Editing an antibody against human RMI2

The target is human RecQ-mediated genome instability protein 2 (RMI2).

Target sequence: AAAADSFSGGPAGVRLPRSPPLKVLAEQLRRDAEGGPGAWRLSRAAAGRGPLDLAAVWMQGRVVMADRGEARLRDPSGDFSVRGLERVPRGRPCLVPGKYVMVMGVVQACSPEPCLQAVKMTDLSDNPIHESMWELEVEDLHRNIP

Starting antibody Fv, numbered sequentially along each chain: VH: QVQLQESGPGLVKPSETLSLTCTVSGFSISGYNWHWVRQAPGKGLEWLGVIYSEGATHYNTPFTSRLTISVDTSKNQFSLKLSSVTAADTAVYYCARMDDFALDHWGQGTLVTVSS VL: EIVLTQSPDFQSVTPKEKVTITCRASQSLTYLLHWYQQKPDQSPKLLIKHARESASGIPSRFSGSGSGTDFTLTINSLEAEDAATYYCQQTYDPTLTFGQGTKLEIK

Here is the predicted structure of the unmutated complex.
């Protein structure tokens, strides 16, 4: 998987404990997320498990449409949008329909279409294995979280 | 003031290549996606294609084999070439800028007539 | 390919009347539908973006509504200068398409 960095941010040195970013699919955010900005959680009640805090996420998708620093991406489960790509390293070269990318971002909205504020973006287009494995990587992660 | 201006020959012979340039003034061409749209006399608007800020292109399906869009950042210009033209390619050609997913600035348009 | 169908194709209208123009999409666009005004012998001008947001400098008599597949442009009190052809256009798909246009003339 792409390198995962702990997301941290906060004014004037005040910090909540960091959570590692979760790998998620678009439909998990649209269907299973609850709460709101600053307090998103991912419900697992259908599986009989407690919810997960959503601070930052890793998502992958193929770029469907892009303009300036915003793109709509598609994963196996659905579409999501990403904002602020003009402000992340190497984000602008990936803003072309057809590219396959990985994004780390902060969840801004979950329905009707999930939306992230980008923190990192990586172009994965040169190795098709990434796209074929993503859904399995997400499933494996969620299977291993108590 | 942001201005876009199309330029190029107004008359092109059938089977030859139509070539137009859009000159952008008042701001840098970098960082935006640039579009070409045309309008046959008495008809509606037809989107031709785009060049993305990083240099990739996407063309409307009927034009994929004939259309080339390019950019020259040193001259703050982008260009259109349409090969193998016929009378059906007679139209006013517009260049346009996309911002916030809408075409917010358009050139004045230039009529290109394809005639022998 | 996303097809946009406007209605009506043509309308002759009296100043001060309320005018509505519709645009129907062949699939859901969410809100990624825009309206342009083209006066005779002029370039198109962006009026409404994202179905409902006025572009800069657009008179308040113009408004847009709708989402999904059905969209409406409204001119609440028509002025003589509003005689023009109006186009809807989508950016939901990277291959952009326009509606066929609606021509408004003043009686």
């Amino acid at each position: 998987a792409a390198a995962a960095d702990s997301f941290s941010g906060g004014p004037a040195g005040v910090r909540l404990p960091r959570s590692p970013p979760l790998k998620v699919l678009a439909e998990q955010l649209r269907r299973d997320a609850e709460g709101g900005p600053g307090a998103w959680r991912l419900s697992r009640a259908a599986a009989g498990r407690g919810p997960l805090d959503l601070a930052a996420v890793w998502m992958q998708g193929r770029v469907v449409m892009a303009d300036r620093g915003e793109a709509r991406l598609r994963d196996p489960s659905g579409d999501f949008s990403v904002r602020g790509l003009e402000r992340v390293p190497r984000g602008r070269p990936c803003l072309v329909p057809g590219k396959y990318v990985m994004v780390m971002g902060v969840v801004q909205a979950c329905s009707p279409e999930p939306c992230l504020q980008a923190v990192k973006m990586t172009d994965l287009s040169d190795n098709p294995i990434h796209e074929s494995m993503w859904e399995l990587e997400v499933e494996d992660l969620h299977r291993n979280i108590p | 003031q942001v201005q876009l201006q199309e330029s190029g020959p107004g008359l092109v012979k059938p089977s030859e290549t139509l070539s137009l340039t859009c000159t952008v003034s008042g701001f840098s061409i970098s960082g935006y996606n640039w579009h070409w749209v045309r309008q046959a006399p008495g008809k509606g608007l037809e989107w031709l294609g785009v060049i993305y800020s990083e240099g990739a292109t996407h063309y409307n399906t009927p034009f994929t084999s004939r259309l080339t869009i390019s950019v020259d950042t040193s001259k703050n210009q982008f260009s259109l070439k349409l090969s193998s033209v016929t009378a059906a390619d007679t139209a006013v050609y517009y260049c346009a800028r996309m911002d916030d997913f809408a075409l917010d600035h358009w050139g004045q348009g230039t009529l290109v007539t394809v005639s022998s | 390919e996303i097809v946009l169908t406007q209605s009506p194709d043509f309308q002759s209208v009296t100043p001060k009347e309320k005018v509505t123009i519709t645009c129907r999409a062949s699939q859901s666009l969410t809100y990624l539908l825009h309206w342009y005004q083209q006066k005779p012998d002029q370039s198109p001008k962006l009026l409404i973006k994202h179905a409902r947001e006025s572009a800069s400098g657009i008179p308040s008599r113009f408004s847009g509504s709708g989402s999904g597949t059905d969209f409406t442009l409204t001119i609440n009190s028509l002025e003589a200068e509003d005689a023009a052809t109006y186009y809807c256009q989508q950016t939901y798909d990277p291959t952009l398409t326009f509606g066929q246009g609606t021509k408004l003339e003043i009686k």

Every structure and binding outcome here comes from prediction, and none has been measured.

The first mutant is heavy E54→S/light A55→V. Its predicted interface is far less stable than that of the starting design, which remains the reference, meaning the best design so far. Heavy E54 in CDR-H2 rests against target P93 and V96, while light A55 in CDR-L2 has no lasting contact. The mutant cannot be placed reliably on the target, so there are no new contacts to explain the loss, and neither edit can be singled out.

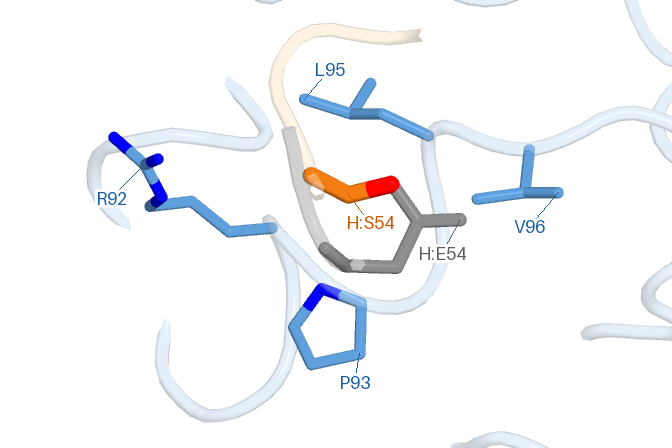
Heavy E54→S near target R92, P93, L95 and V96, with the old side chain gray, the new one orange and target residues blue. Here and below, any dashes link polar atoms that lie close in one sampled model; the text follows the consensus of the predictions, so the two can differ.

The heavy H58→T form is predicted to grip the target about as tightly as the reference. Neither side chain at this CDR-H2 position steadily reaches the target. Elsewhere, the heavy G31 backbone gains a hydrogen bond to target R68 while heavy N33 loses its bond to the target A66 backbone, possibly an even trade. The histidine stays.

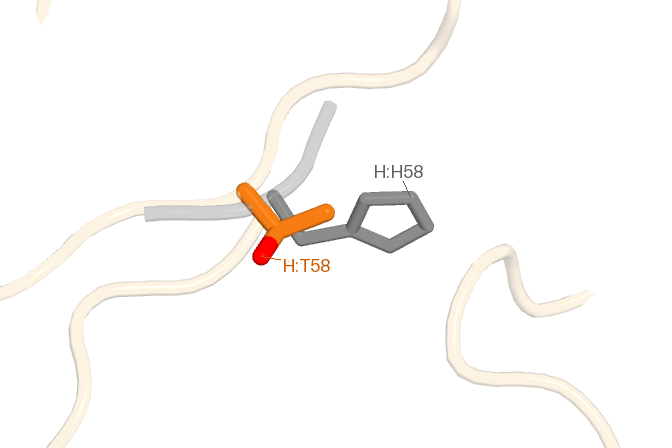
Heavy H58→T, with no target residue near enough to draw.

With heavy E54→I, the binder's hold is expected to stay about the same. Isoleucine lies against target P93 and V96 just as glutamate does, which suggests that this nonpolar patch has no need of the charge. Light Y31 and T91 pick up bonds to target E113 and R72, respectively, and heavy M98 leaves target D67. The edit is not kept.

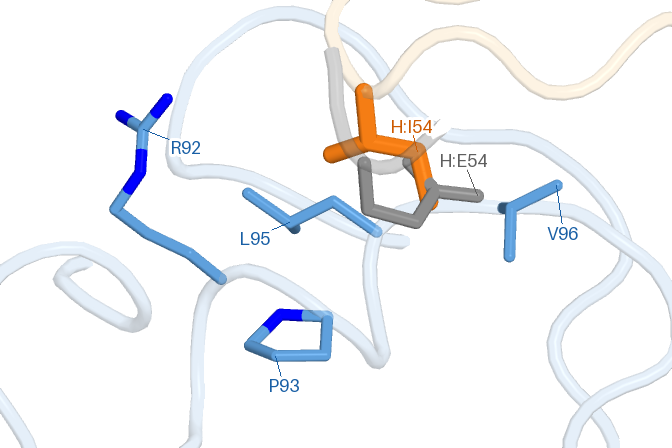
Heavy E54→I with target R92, P93, L95 and V96.

After light P94→A, the modelled interface is about as stable as before. Alanine at this CDR-L3 position still meets target P97, so the contact does not seem to require the proline ring. Hydrogen bonds shift elsewhere, including the loss of the one from the light Y92 backbone to target R72. The reference is unchanged.

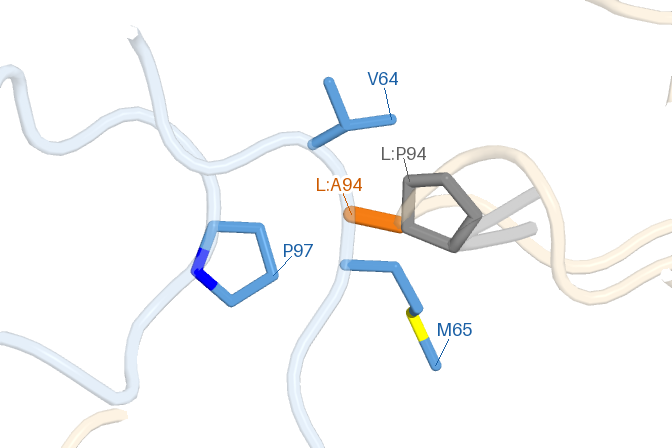
Light P94→A with target V64, M65 and P97.

The light D93→E form is predicted to grip slightly more tightly, and it becomes the reference. Aspartate in CDR-L3 only grazes target M65, whereas glutamate forms a salt bridge with target R74. The charge is the same, so the extra methylene group probably supplies the reach needed to meet the arginine.

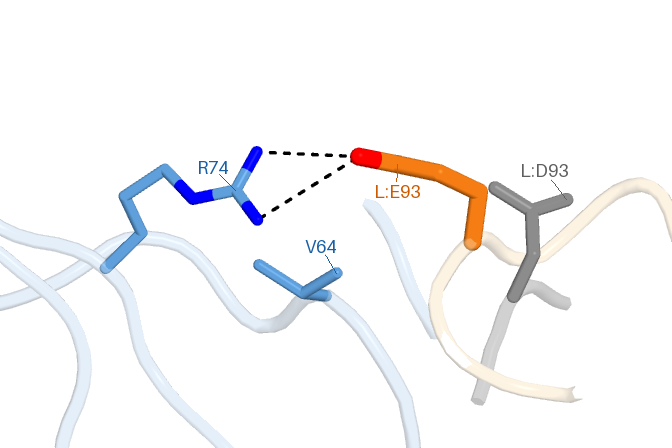
Light D93→E with target V64 and R74.

With light E93→Q, the predicted hold changes little. Glutamine keeps the length but lacks the charge, giving up the salt bridge to target R74 and only brushing target M65 and R72. Light Y31 and T91 gain contacts with target P112 and M65, respectively. These may compensate, or the bridge may be worth little. Glutamate is retained.

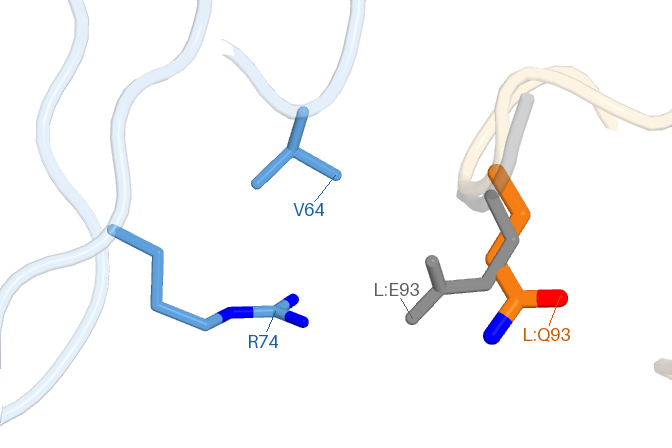
Light E93→Q with target V64 and R74.

The interface after heavy Y52→L is predicted to be far less stable, and the edit is dropped. The CDR-H2 tyrosine lies against target V96 and P97, but with leucine no dependable bound arrangement emerges. Aromatic rings stack well on proline, so a likely reading is that this patch needs the shape or reach of tyrosine as well as a nonpolar surface.

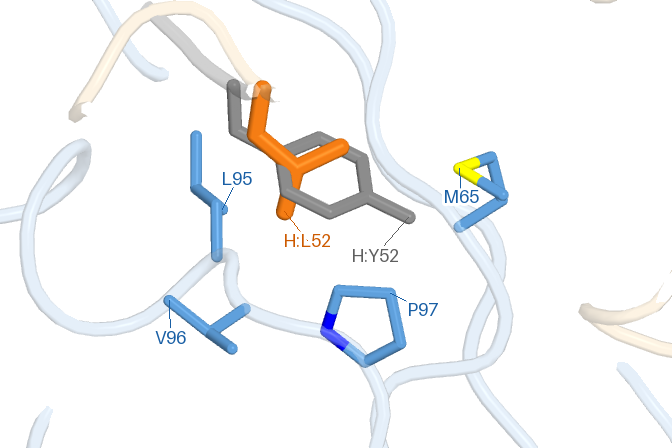
Heavy Y52→L with target M65, L95, V96 and P97.

The heavy G31→W form is computed to grip about as tightly as the reference. Glycine in CDR-H1 skims target R68, and even the much larger tryptophan only skims target R68 and R92. The heavy S30 backbone gains a hydrogen bond to target R92, but the ring apparently finds little surface to cover. Glycine stays.

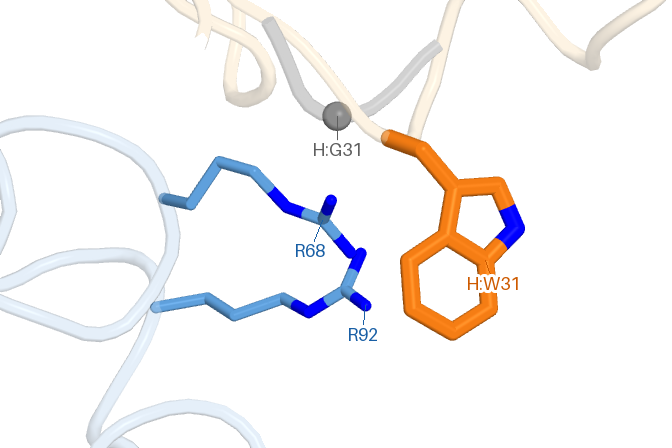
Heavy G31→W with target R68 and R92.

With heavy D99→G, the binder's hold is expected to loosen, so the reference stands. This CDR-H3 aspartate forms a salt bridge with target R68 while sitting near the like charge of target D67. Glycine removes both the attraction and the repulsion. Heavy Y52 and A56 also come away from target V96, and heavy M98 from target D67, so the cost may lie in a more flexible loop and disturbed packing as much as in the missing bridge.

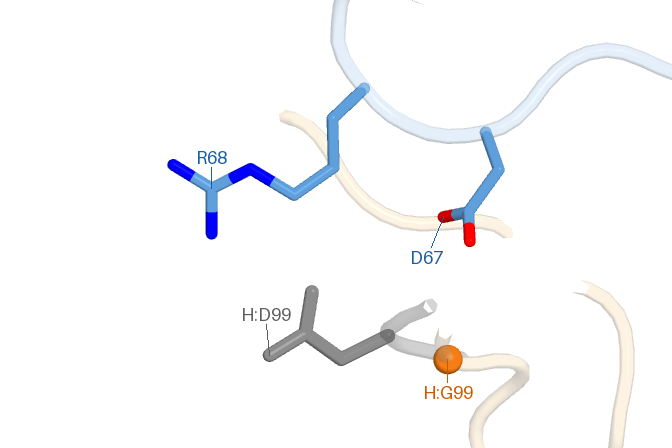
Heavy D99→G with target D67 and R68.

After heavy H58→Y/light T30→K, the modelled interface is slightly more stable, and both edits enter the reference. Neither original residue has a steady partner on the target. The new tyrosine still has none, but the lysine in CDR-L1 forms a salt bridge with target E113. That charge pair is a plausible source of the gain, although the edits are not tested separately. Heavy N33 also moves its hydrogen bond from target A66 to D67, and heavy D100 approaches the like charge of target E70.

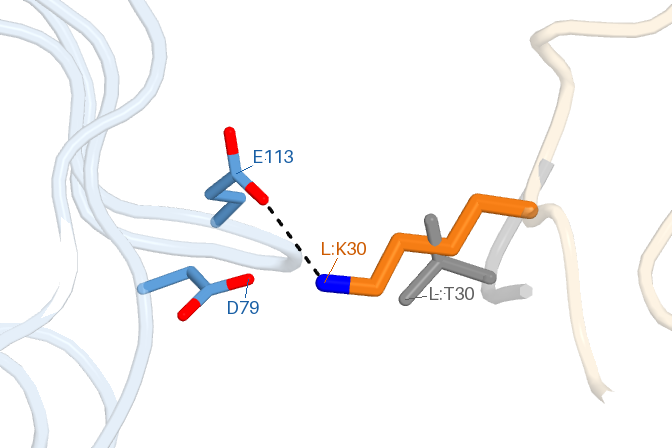
Light T30→K with target D79 and E113.

Made on this reference, the heavy G31→W form is again predicted to grip about as tightly. Where glycine has only glancing contact with target R68 and R92, tryptophan now presses against target E86 and R92 and bonds to the latter through its backbone. Heavy S53 also bonds to target R92. The contacts do not explain why this brings no benefit, and the edit is set aside.

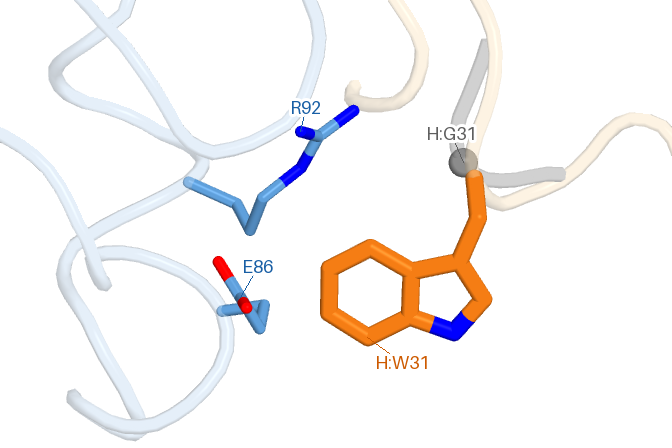
Heavy G31→W with target E86 and R92.

With heavy G31→D/light P94→A, the expected hold is much the same. The aspartate bonds to target R68 through its backbone, which needs no acidic side chain. The alanine keeps the contact with target P97 and adds a backbone-to-backbone hydrogen bond with target V64. Heavy E54 gains a salt bridge to target R92, but heavy Y32 loses its hydrogen bond to target R68. The changes may offset each other, and neither edit is kept.

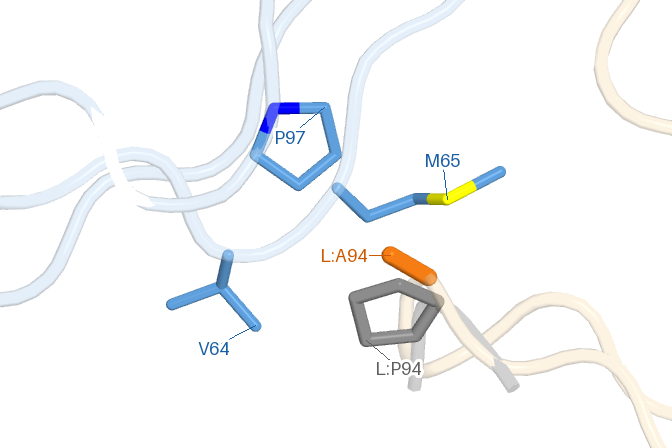
Light P94→A with target V64, M65 and P97.

The interface after light P94→A/light T95→P is predicted to be more stable, and this mutant becomes the reference. Light A94 again touches target P97 and bonds to the target V64 backbone; unlike proline, alanine has a backbone NH to donate. Light position 95 has no steady contact before or after. Heavy Y52 gains a hydrogen bond to the target A66 backbone, the heavy G31 backbone bonds to target R68, and heavy Y58 settles against target P97. Since the alanine gives no gain in earlier mutants, the new proline may help by stiffening CDR-L3 in a suitable shape, although it is not tested alone.

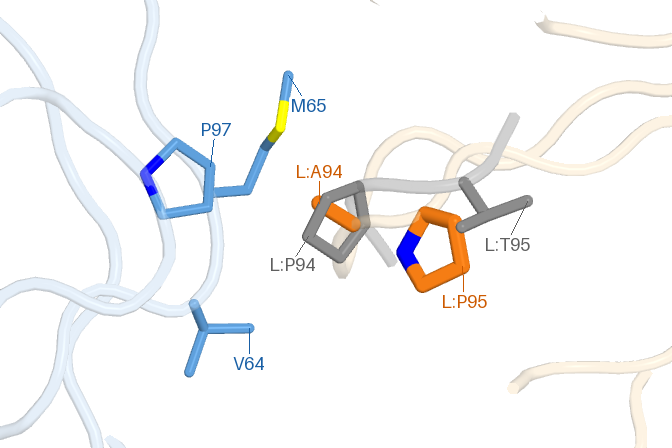
Light P94→A/light T95→P with target V64, M65 and P97.

The heavy D99→N/light Q27→E form has about the same predicted grip and is not carried forward. Asparagine replaces the salt bridge to target R68 with a hydrogen bond, which suggests that a neutral polar partner can serve here. In CDR-L1, light Q27 only brushes target R74, and glutamate makes no lasting contact despite its complementary charge.

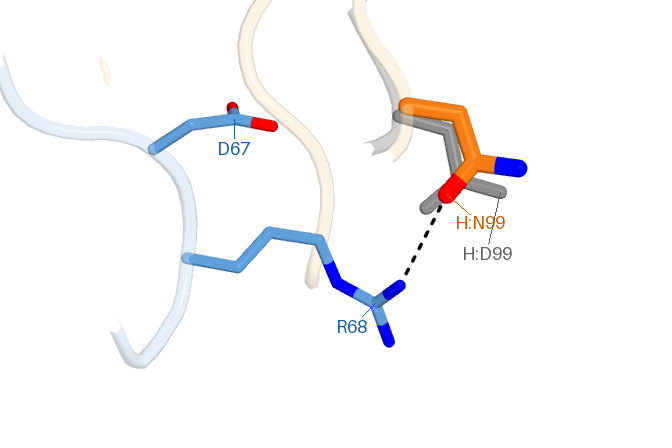
Heavy D99→N with target D67 and R68.

With heavy A56→V/heavy D99→Y, the hold is predicted to loosen, and both edits are dropped. Valine in CDR-H2 meets target V96 as alanine does. Tyrosine leans against target R68 in place of the salt bridge, and heavy G31 and Y32 lose their hydrogen bonds to that arginine. The bulky ring may disrupt this polar cluster, though a cost from the valine cannot be excluded.

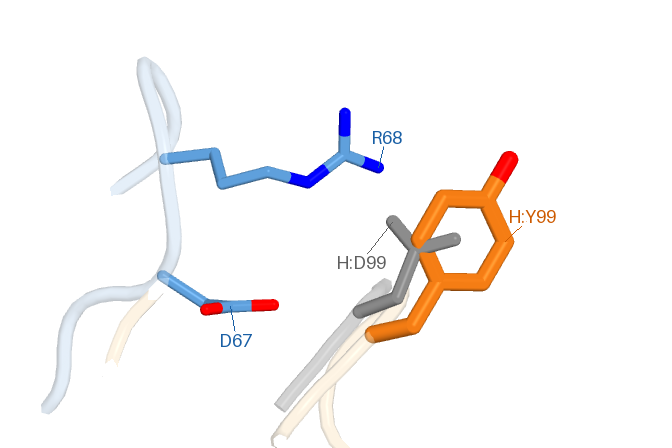
Heavy D99→Y with target D67 and R68.

After light Y92→E/light E93→Y, the computed interface is far less stable, and the reference stands. Light Y92 lies along target R72, bonds to it through the backbone and also bonds to target D79. Glutamate there forms a salt bridge with target R72 but sits near the like charge of target E113. At light position 93, tyrosine trades the bridge with target R74 for packing against it and a hydrogen bond to target D79. Farther off, heavy Y52 loses target P97 and heavy D99 its bridge to target R68, so the swap may unsettle the whole fit.

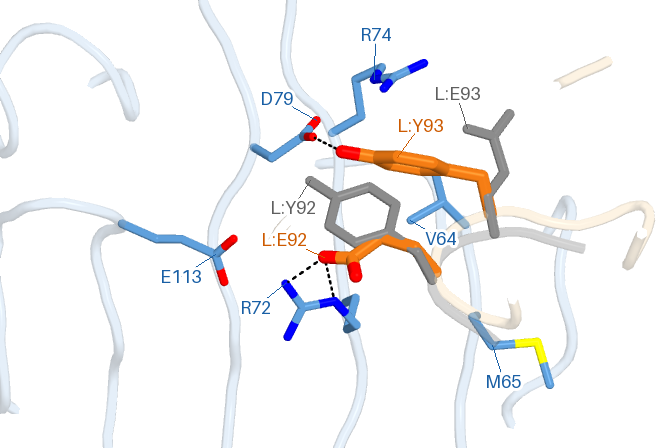
Light Y92→E/light E93→Y with target V64, M65, R72, R74, D79 and E113.

The heavy E54→D form is expected to grip about as tightly as the reference. Glutamate by now lies against target R92 and forms a salt bridge with it, while the shorter aspartate merely grazes target P93. The bridge therefore appears to contribute little. The edit is not adopted.

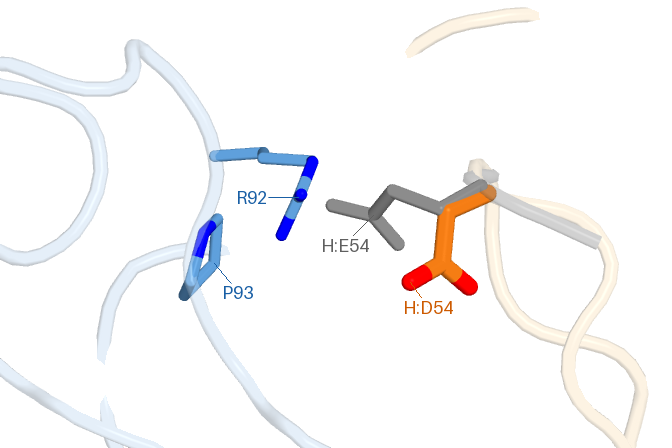
Heavy E54→D with target R92 and P93.

With heavy I29→V/heavy D99→G, the predicted hold stays about level, and the reference is unchanged. Heavy position 29 in CDR-H1 has no steady contact either way. Glycine again gives up the salt bridge to target R68, but this time the packing elsewhere survives. The edits adopted since the earlier glycine mutant may make the interface more tolerant, or the valine may compensate. Either way, the bridge does not look essential in every setting.

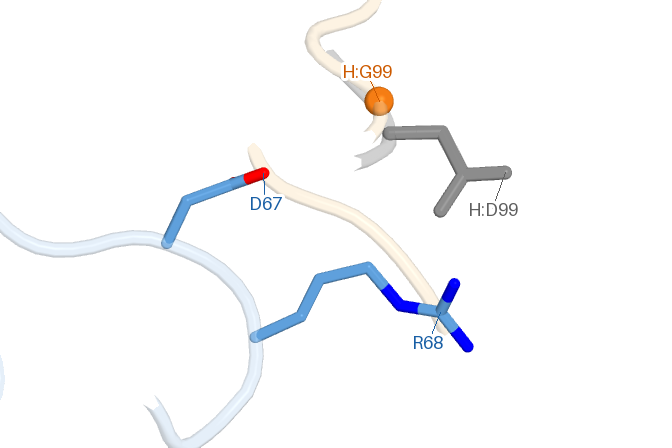
Heavy D99→G with target D67 and R68.

The interface after heavy D100→R/light Y92→D is predicted to be less stable, and neither edit is kept. Arginine in CDR-H3 preserves the backbone hydrogen bond to target D67 and removes the like-charge pairing with target E70. Aspartate keeps its backbone bond to target R72 and adds a salt bridge, but loses the ring's packing and the bond to target D79. Both mutants that put an acid at light position 92 fare worse, which suggests that the ring matters, although each carries another edit.

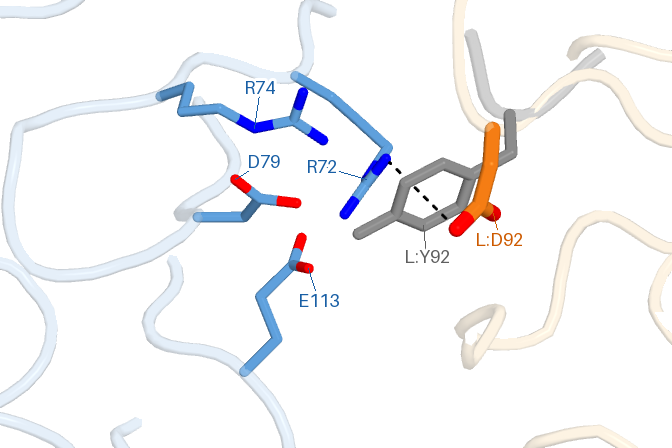
Light Y92→D with target R72, R74, D79 and E113.

The best design overall carries heavy H58→Y/light T30→K/light D93→E/light P94→A/light T95→P. It is predicted to bind far better than the starting design, with a confidently modelled interface.

Final sequence: VH: QVQLQESGPGLVKPSETLSLTCTVSGFSISGYNWHWVRQAPGKGLEWLGVIYSEGATYYNTPFTSRLTISVDTSKNQFSLKLSSVTAADTAVYYCARMDDFALDHWGQGTLVTVSS VL: EIVLTQSPDFQSVTPKEKVTITCRASQSLKYLLHWYQQKPDQSPKLLIKHARESASGIPSRFSGSGSGTDFTLTINSLEAEDAATYYCQQTYEAPLTFGQGTKLEIK

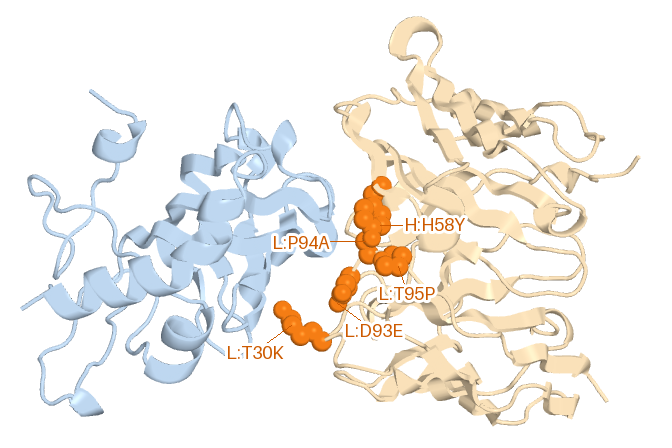
The whole final complex, with the target pale blue, the binder pale orange and side chains that differ from the start as orange spheres.

Against this target, the predictions favor tyrosine at heavy position 52, covering target L95, V96 and P97, with heavy A56 and Y58 alongside. They also appear to favor tyrosine at light position 92, lying along target R72. Heavy F101 covers target M65, A66, D67 and E70, though no edit tests it. Around target R68, a compact polar residue at heavy position 99, aspartate or asparagine, is the safer choice.

The predicted gains go with a glutamate at light position 93 long enough to reach target R74, a lysine at light position 30 facing target E113 (introduced with heavy Y58), and alanine followed by proline at light positions 94 and 95, beside the target V64 backbone. The charge pairs accompany slight gains, and the loop change a clearer one.

The predictions disfavor leucine at heavy position 52 and, in one setting, glycine at heavy position 99. Evidence from paired edits also argues against acids at light position 92, tyrosine at heavy position 99 together with heavy V56, and heavy S54 together with light V55. Heavy position 31 accepts tryptophan or aspartate, and heavy position 54 isoleucine or aspartate, with no predicted gain. Overall, the predictions favor keeping the central aromatic contacts and adding complementary charges around them.